# Fitting a nanobody to an IS110-like transposase domain

A binder at this site has to satisfy an exposed strand backbone, cover a few small hydrophobic side chains and accommodate both lysines and a glutamate. The target is a *Bradyrhizobium* protein containing a transposase IS110-like N-terminal domain, and the binder is a nanobody. All structures here are predictions, and every verdict on binding is computed from them, not measured.

Target: MMAQNEVVVVGIDVAKDKVDACIRSLSQRQTFPSTAEGQRALIRWLRKHKVGKAVMEASGGYERDWAKALRDARIEVRIVDPKRVRSFAPHPP

Starting nanobody: QVQLQESGGGLVQAGGSLRLSCAVSGITDNEYNGYWYRQAPGKQRELVAIIFQKTETDYADSAKGRFTISRDNTKNTVYLQMDNLKPEDTAVYYCNAPHMLLIYWGQGTQVTVSS

Co-folded model of the target and the binder:
Amino acid sequence: MMAQNEVVVVGIDVAKDKVDACIRSLSQRQTFPSTAEGQRALIRWLRKHKVGKAVMEASGGYERDWAKALRDARIEVRIVDPKRVRSFAPHPP
Amino acid sequence: QVQLQESGGGLVQAGGSLRLSCAVSGITDNEYNGYWYRQAPGKQRELVAIIFQKTETDYADSAKGRFTISRDNTKNTVYLQMDNLKPEDTAVYYCNAPHMLLIYWGQGTQVTVSS
């Protein structure tokens, strides 16, 4: 195996008022406000770097508008569930 | 299959210049961005410069004013002109040109700057 294959993926950390976006494989980071302009800026930045796949954690619903905007722009979005949030196995040892 | 071949490294005295080349094969058009990175021993790989498909450029602070990234679409090659080299520029330099959501790394080319 002569070349290392990596998928070019943006990781998006969603907060109420902003998102922090990181394309680790390209060493690129940027923050975008939770506004329509911020959504357009994120999409423009991702397209500029030719990124077509995003990963974000569910964030109490704040992620929904971002995910919709990205999917409407034909960027694949995977929303991962926070560990153990939906499953209550009460077992502190 | 995309392949990258870096060349142009070598040993140079401080204050000198080198031009690195990144030959890109497996892409039949000019629809890629070119990135140069470097990695010194024991350090993380860091971005040096970007040239976008539409020729806009971006530079790390350590490279501004001394390095120039360019491309020749007829040769499918991305260049890094490095001027006023310093010992701290000593590293293996890598290019890549992500394509179809995949990133590929070349073998790198060693640059050694002596004081």

Numbering runs sequentially along each chain, not by an antibody scheme. Changes are always in the binder, and each mutant is built on and compared with the reference, the best design so far.

## CDR3 along the target strand

We begin with I103R. The isoleucine pairs its backbone with target E6 and rests against target E6, V8 and S25. Predicted affinity falls sharply relative to the reference. The mutant cannot be placed reliably, so its contacts are unknown; in these surroundings, the isoleucine's packing may be hard to replace.

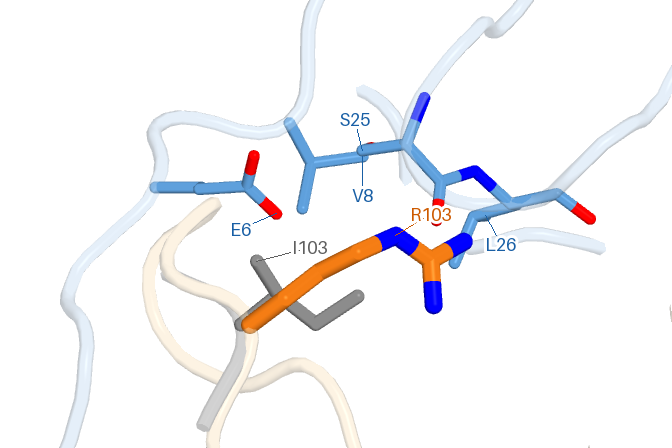
I103R overlaid on the reference pose near target E6, V8, S25 and L26, with the old side chain gray, the new one orange and target residues blue. Each close-up shows one of several predicted models, with close polar atoms joined by dashes; only those that persist from model to model count as bonds in the text.

## CDR2 and CDR1 at the end of the helix

I50T replaces an isoleucine that only grazes target Q28 and H49. Carrying it, the binder is predicted to bind far worse. No dependable complex emerges, and such faint contacts do not explain the loss.

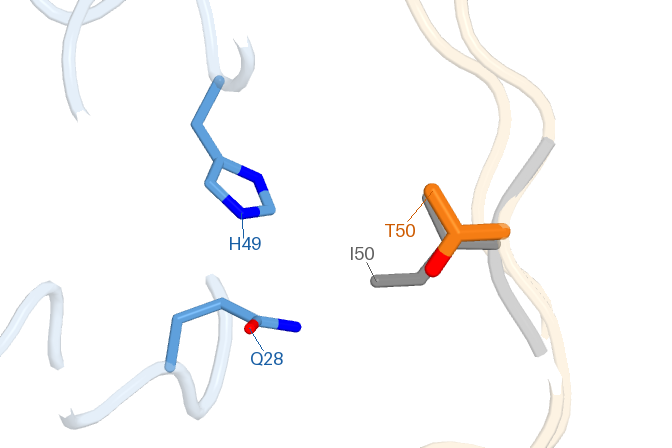
I50T beside target Q28 and H49.

I50E puts a carboxylate at the same spot, near target Q28 and H49. This mutant may well bind much less tightly, according to the prediction. Its position is uncertain too; a charge may be costly where the binder had a hydrophobic group.

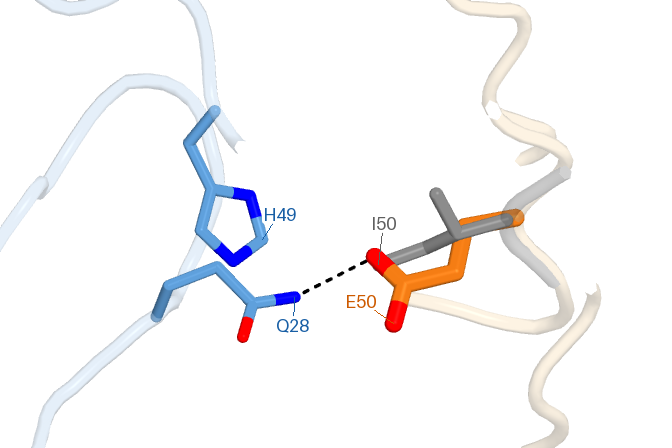
I50E with target Q28 and H49.

I50Y swaps that lightly contacting isoleucine for an aromatic ring. The modelled grip loosens greatly, again without a settled pose. Since smaller, charged and larger replacements all suffer, I suspect I50 supports the binder's own surface through its particular shape.

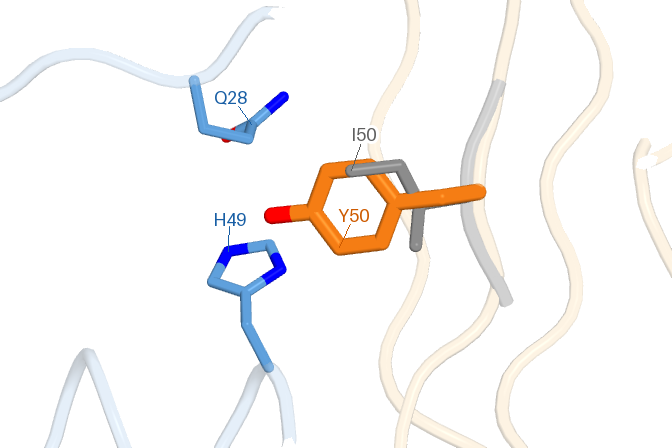
I50Y overlaid on the reference pose near target Q28 and H49.

In CDR1, E31Y removes a glutamate that just brushes target K50. The complex shows severely impaired binding in the prediction. There is no trustworthy geometry to inspect, but the acid may attract the lysine even without close contact.

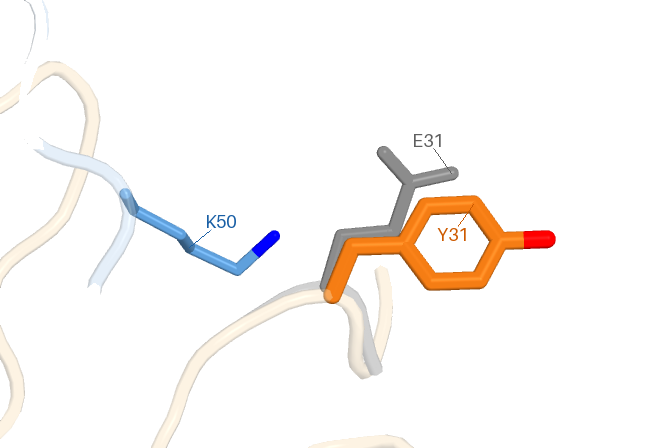
E31Y overlaid on the reference pose beside target K50.

## The loops around the strand and helix

Y32H+L101I+L102H alters a tyrosine at the fringe of target K50, a leucine whose backbone bonds to target V8, and a leucine lying on target V7. Computed affinity drops steeply, and the binding mode becomes unclear. Histidine may cover a valine poorly, and branching at 101 may constrain the backbone, but the effects cannot be separated.

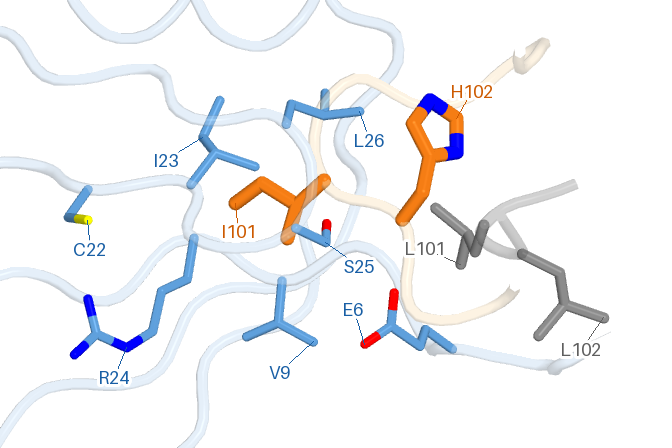
L101I and L102H overlaid on the reference pose, with target residues including E6, V9, S25 and L26.

E31D+Y32F+F52L changes the residues skirting target K50 and the ring resting on target K48 and H49. With these changes, the binder is expected to bind worse than the reference. The pose is unreliable; losing the ring is a plausible cause, though either CDR1 change could contribute.

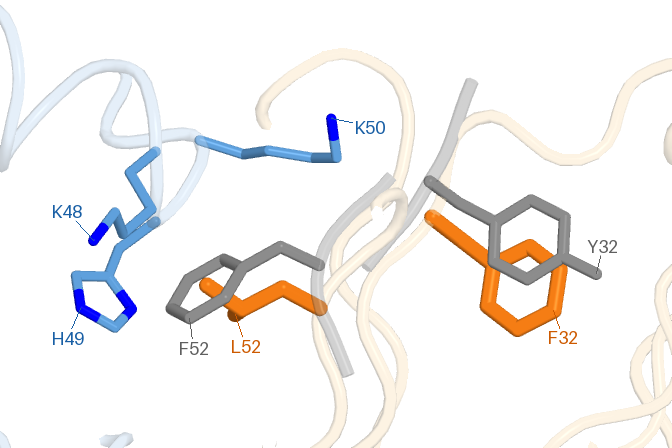
F52L and Y32F near target K48, H49 and K50.

F52I changes only the phenylalanine against target K48 and H49. Taken alone, it is predicted to bind far less tightly, with no convincing placement. A flat ring probably covers the lysine's aliphatic stem and the histidine better than a branched chain does.

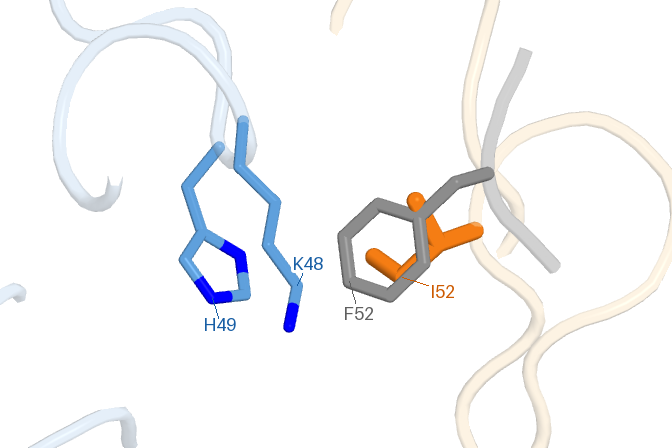
F52I next to target K48 and H49.

L101G+L102N+I103S strips the hydrophobic side chains from the stretch running along target E6, V7 and V8. The predicted grip weakens drastically, and no clear arrangement is found. Backbone bonds remain chemically possible, so the stretch probably needs some side-chain packing too, though we cannot say where.

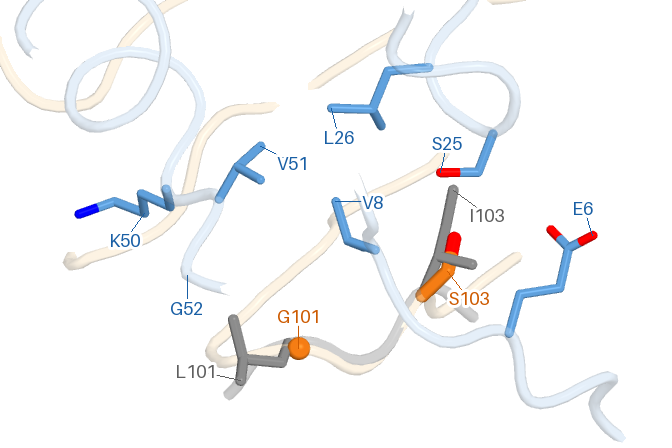
I103S and L101G overlaid on the reference pose, with target residues including E6, V8, L26 and K50.

## The face against K48 and H49 of the target

E56H replaces the glutamate that forms a salt bridge with target K48. Modelled binding is heavily impaired. The pose is doubtful, but a mostly neutral histidine would be unable to keep that charge pair, which likely explains the loss.

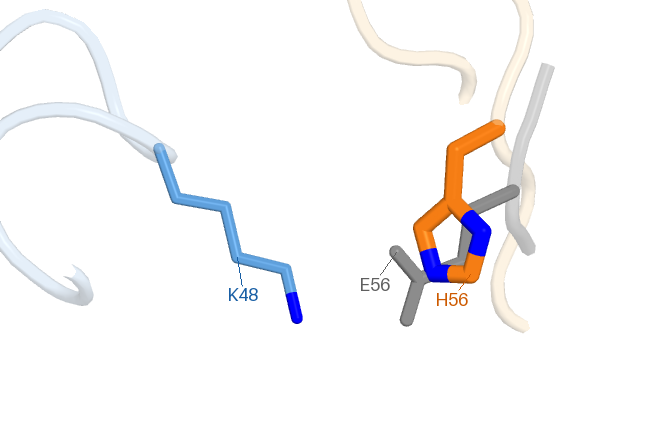
E56H beside target K48.

N33S+Y35R+F52Y changes much of this face. N33 hydrogen-bonds to the target K48 backbone, Y35 lies on target L26 and H49 and bonds to the latter, and F52 covers target K48 and H49. Predicted affinity decreases greatly, leaving no credible pose. Arginine near a basic patch is suspect, but no change is tested separately.

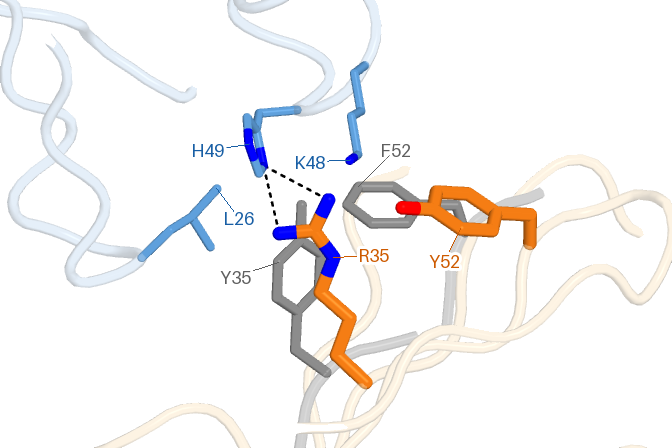
Y35R and F52Y with target L26, K48 and H49.

N33Y replaces just the asparagine bonded to the target K48 backbone. Carrying it, the binder does far worse in the calculation and has no well-defined position. A short amide probably reaches that backbone where a tyrosine is too long and bulky.

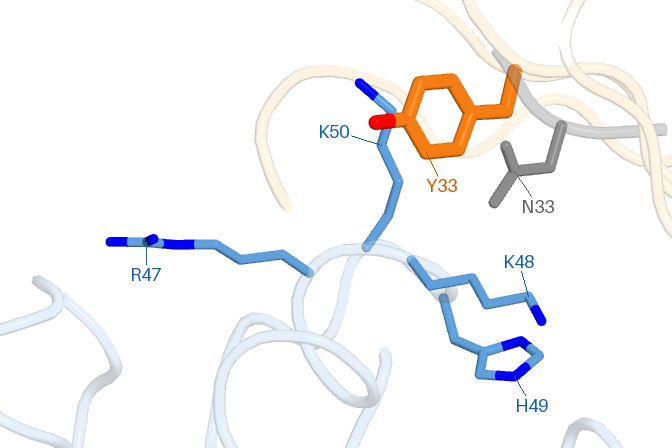
N33Y near target R47, K48, H49 and K50.

## Around the target's K50 loop and L26

L101G removes the side chain from the residue whose backbone pairs with target V8. On its own, this mutant is predicted to bind more tightly, and it becomes the reference. G101 keeps that pairing and adds a backbone bond to target K50. Binder N33 and P98 now lean on K50 while binder Q53 stops doing so, and binder Q107 reaches target M1. Glycine probably lets the loop settle closer, which suggests that the earlier L101G+L102N+I103S suffered from its other changes.

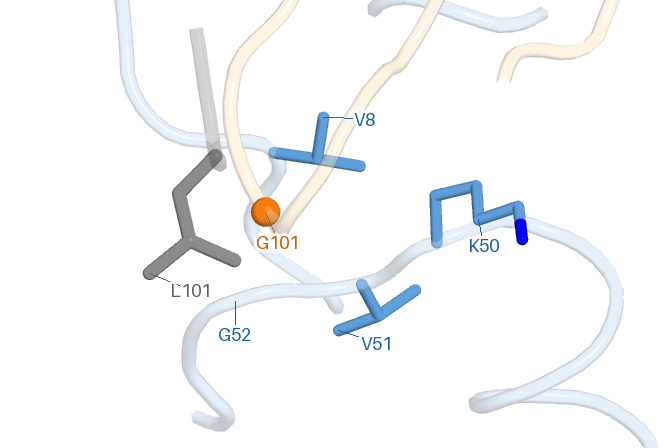
L101G with target V8, K50, V51 and G52.

N33L+Y35F+L102F removes the groups hydrogen-bonding to the target K48 backbone and H49, and enlarges the residue on target V7. The computed grip slackens markedly, and the pose is unresolved. Added hydrophobic surface may not repay the lost polar bonds, though the larger residue at 102 could also be responsible.

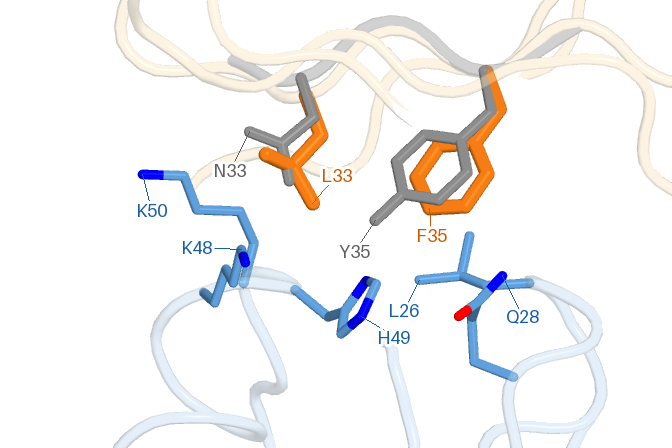
N33L and Y35F overlaid on the reference pose near target L26, K48, H49 and K50.

N96R lengthens a residue in marginal contact with target S25 and L26. The complex is predicted to show much poorer binding. With no secure pose, the contacts offer no explanation; there may simply be too little room for arginine.

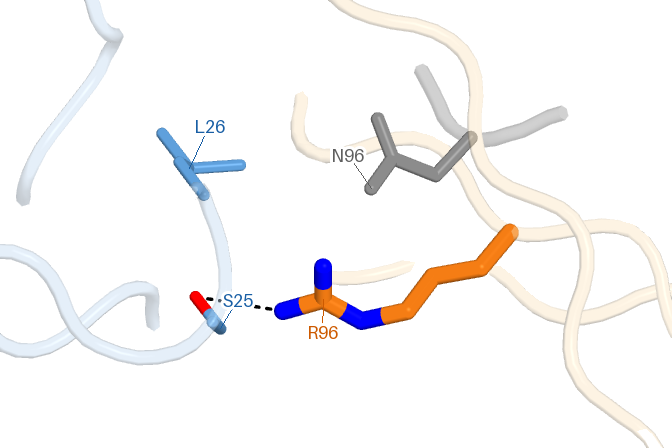
N96R beside target S25 and L26.

Q53D replaces the glutamine hydrogen-bonded to target K50. Predicted affinity increases, and this mutant becomes the reference, retaining G101. D53 forms a salt bridge with the same lysine, so the gain probably comes from adding charge attraction to an existing polar contact.

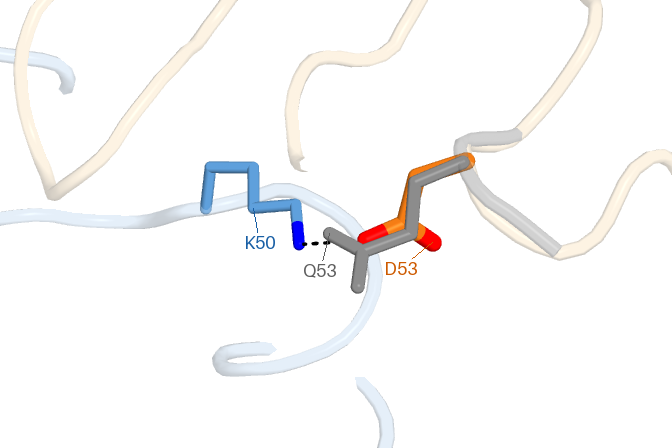
Q53D facing target K50.

## CDR3 and the edges of the site

In D58K+P98V+I103R, D58 has no consistent target partner, P98 rests on target L26 and K50, and I103 lies on target E6 and V8, pairing with the E6 backbone. Carrying these changes, the binder is predicted to bind better, and they all pass into the reference.

K58 hydrogen-bonds to target Q28, and V98 extends its packing to target V8. R103 keeps the backbone pairing, adds a salt bridge to target E6 and lies along target S25, L26 and P92. Binder R45 now bonds to the backbone at target S25 and P92, and binder D53 nestles against target K50, while binder Y35 loses its packing with target H49.

I103R alone fared very badly in the starting design, so context evidently matters. Perhaps V98 takes over covering target V8, freeing position 103 for a charged residue, but no change can be credited individually.

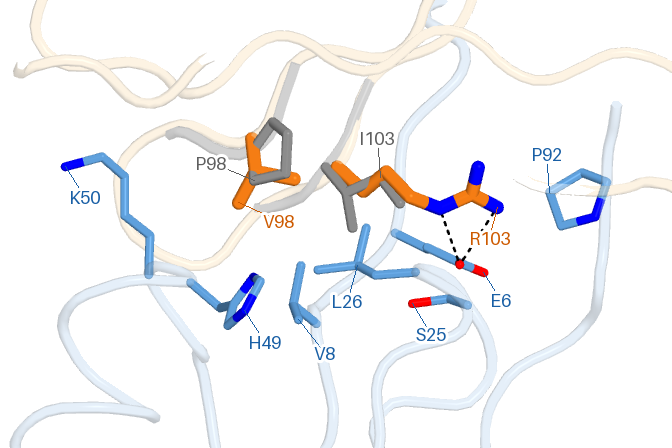
I103R and P98V with target residues including E6, V8, L26, K50 and P92.

Y104K replaces the tyrosine lying against target N5. This mutant may well bind far less tightly, by the prediction, so the reference stands. K104 only skims target Q4 and N5. Binder Y35 also loses its bond to target H49, binder Y37 its packing on target L26, and binder R45 its bond to target S25. The ring probably helps seat the whole interface.

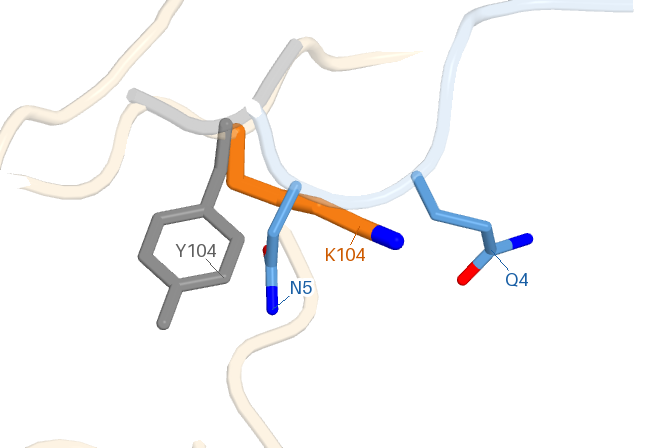
Y104K near target Q4 and N5.

## The whole interface

The best design carries Q53D+D58K+P98V+L101G+I103R. It is predicted to bind far better than the starting nanobody, with a confidently modelled interface.

Final nanobody: QVQLQESGGGLVQAGGSLRLSCAVSGITDNEYNGYWYRQAPGKQRELVAIIFDKTETKYADSAKGRFTISRDNTKNTVYLQMDNLKPEDTAVYYCNAVHMGLRYWGQGTQVTVSS

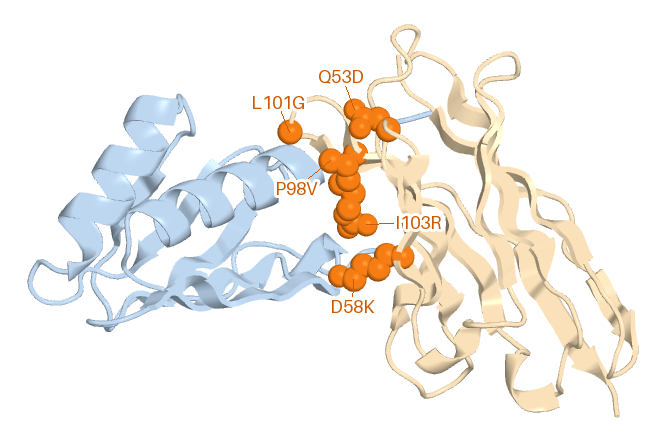
The final complex, with the target pale blue, the binder pale orange and side chains that differ from the start as orange spheres.

The predictions favor a binder that pairs its backbone with target Q4, E6 and V8, through W105, R103 and G101. That stretch suits glycine at 101 and an aromatic ring at 104, with leucine at 102 covering target V7. Arginine at 103 complements target E6, but is favored only alongside V98 and K58 in the G101, D53 background.

At the end of the helix, the models favor acids at binder 53 and 56 for target K50 and K48, a ring at 52 and a short amide at 33. Binder Y35 and Y37 supply both hydrogen bonds and cover for target L26, although neither was changed alone.

The predictions argue against removing those acids or rings, making the CDR3 stretch wholly small and polar, or placing bulky residues at 33 and 96. Binder I50 and E31 are also best kept: they hardly contact the target, yet every mutant that changes them is predicted to bind worse.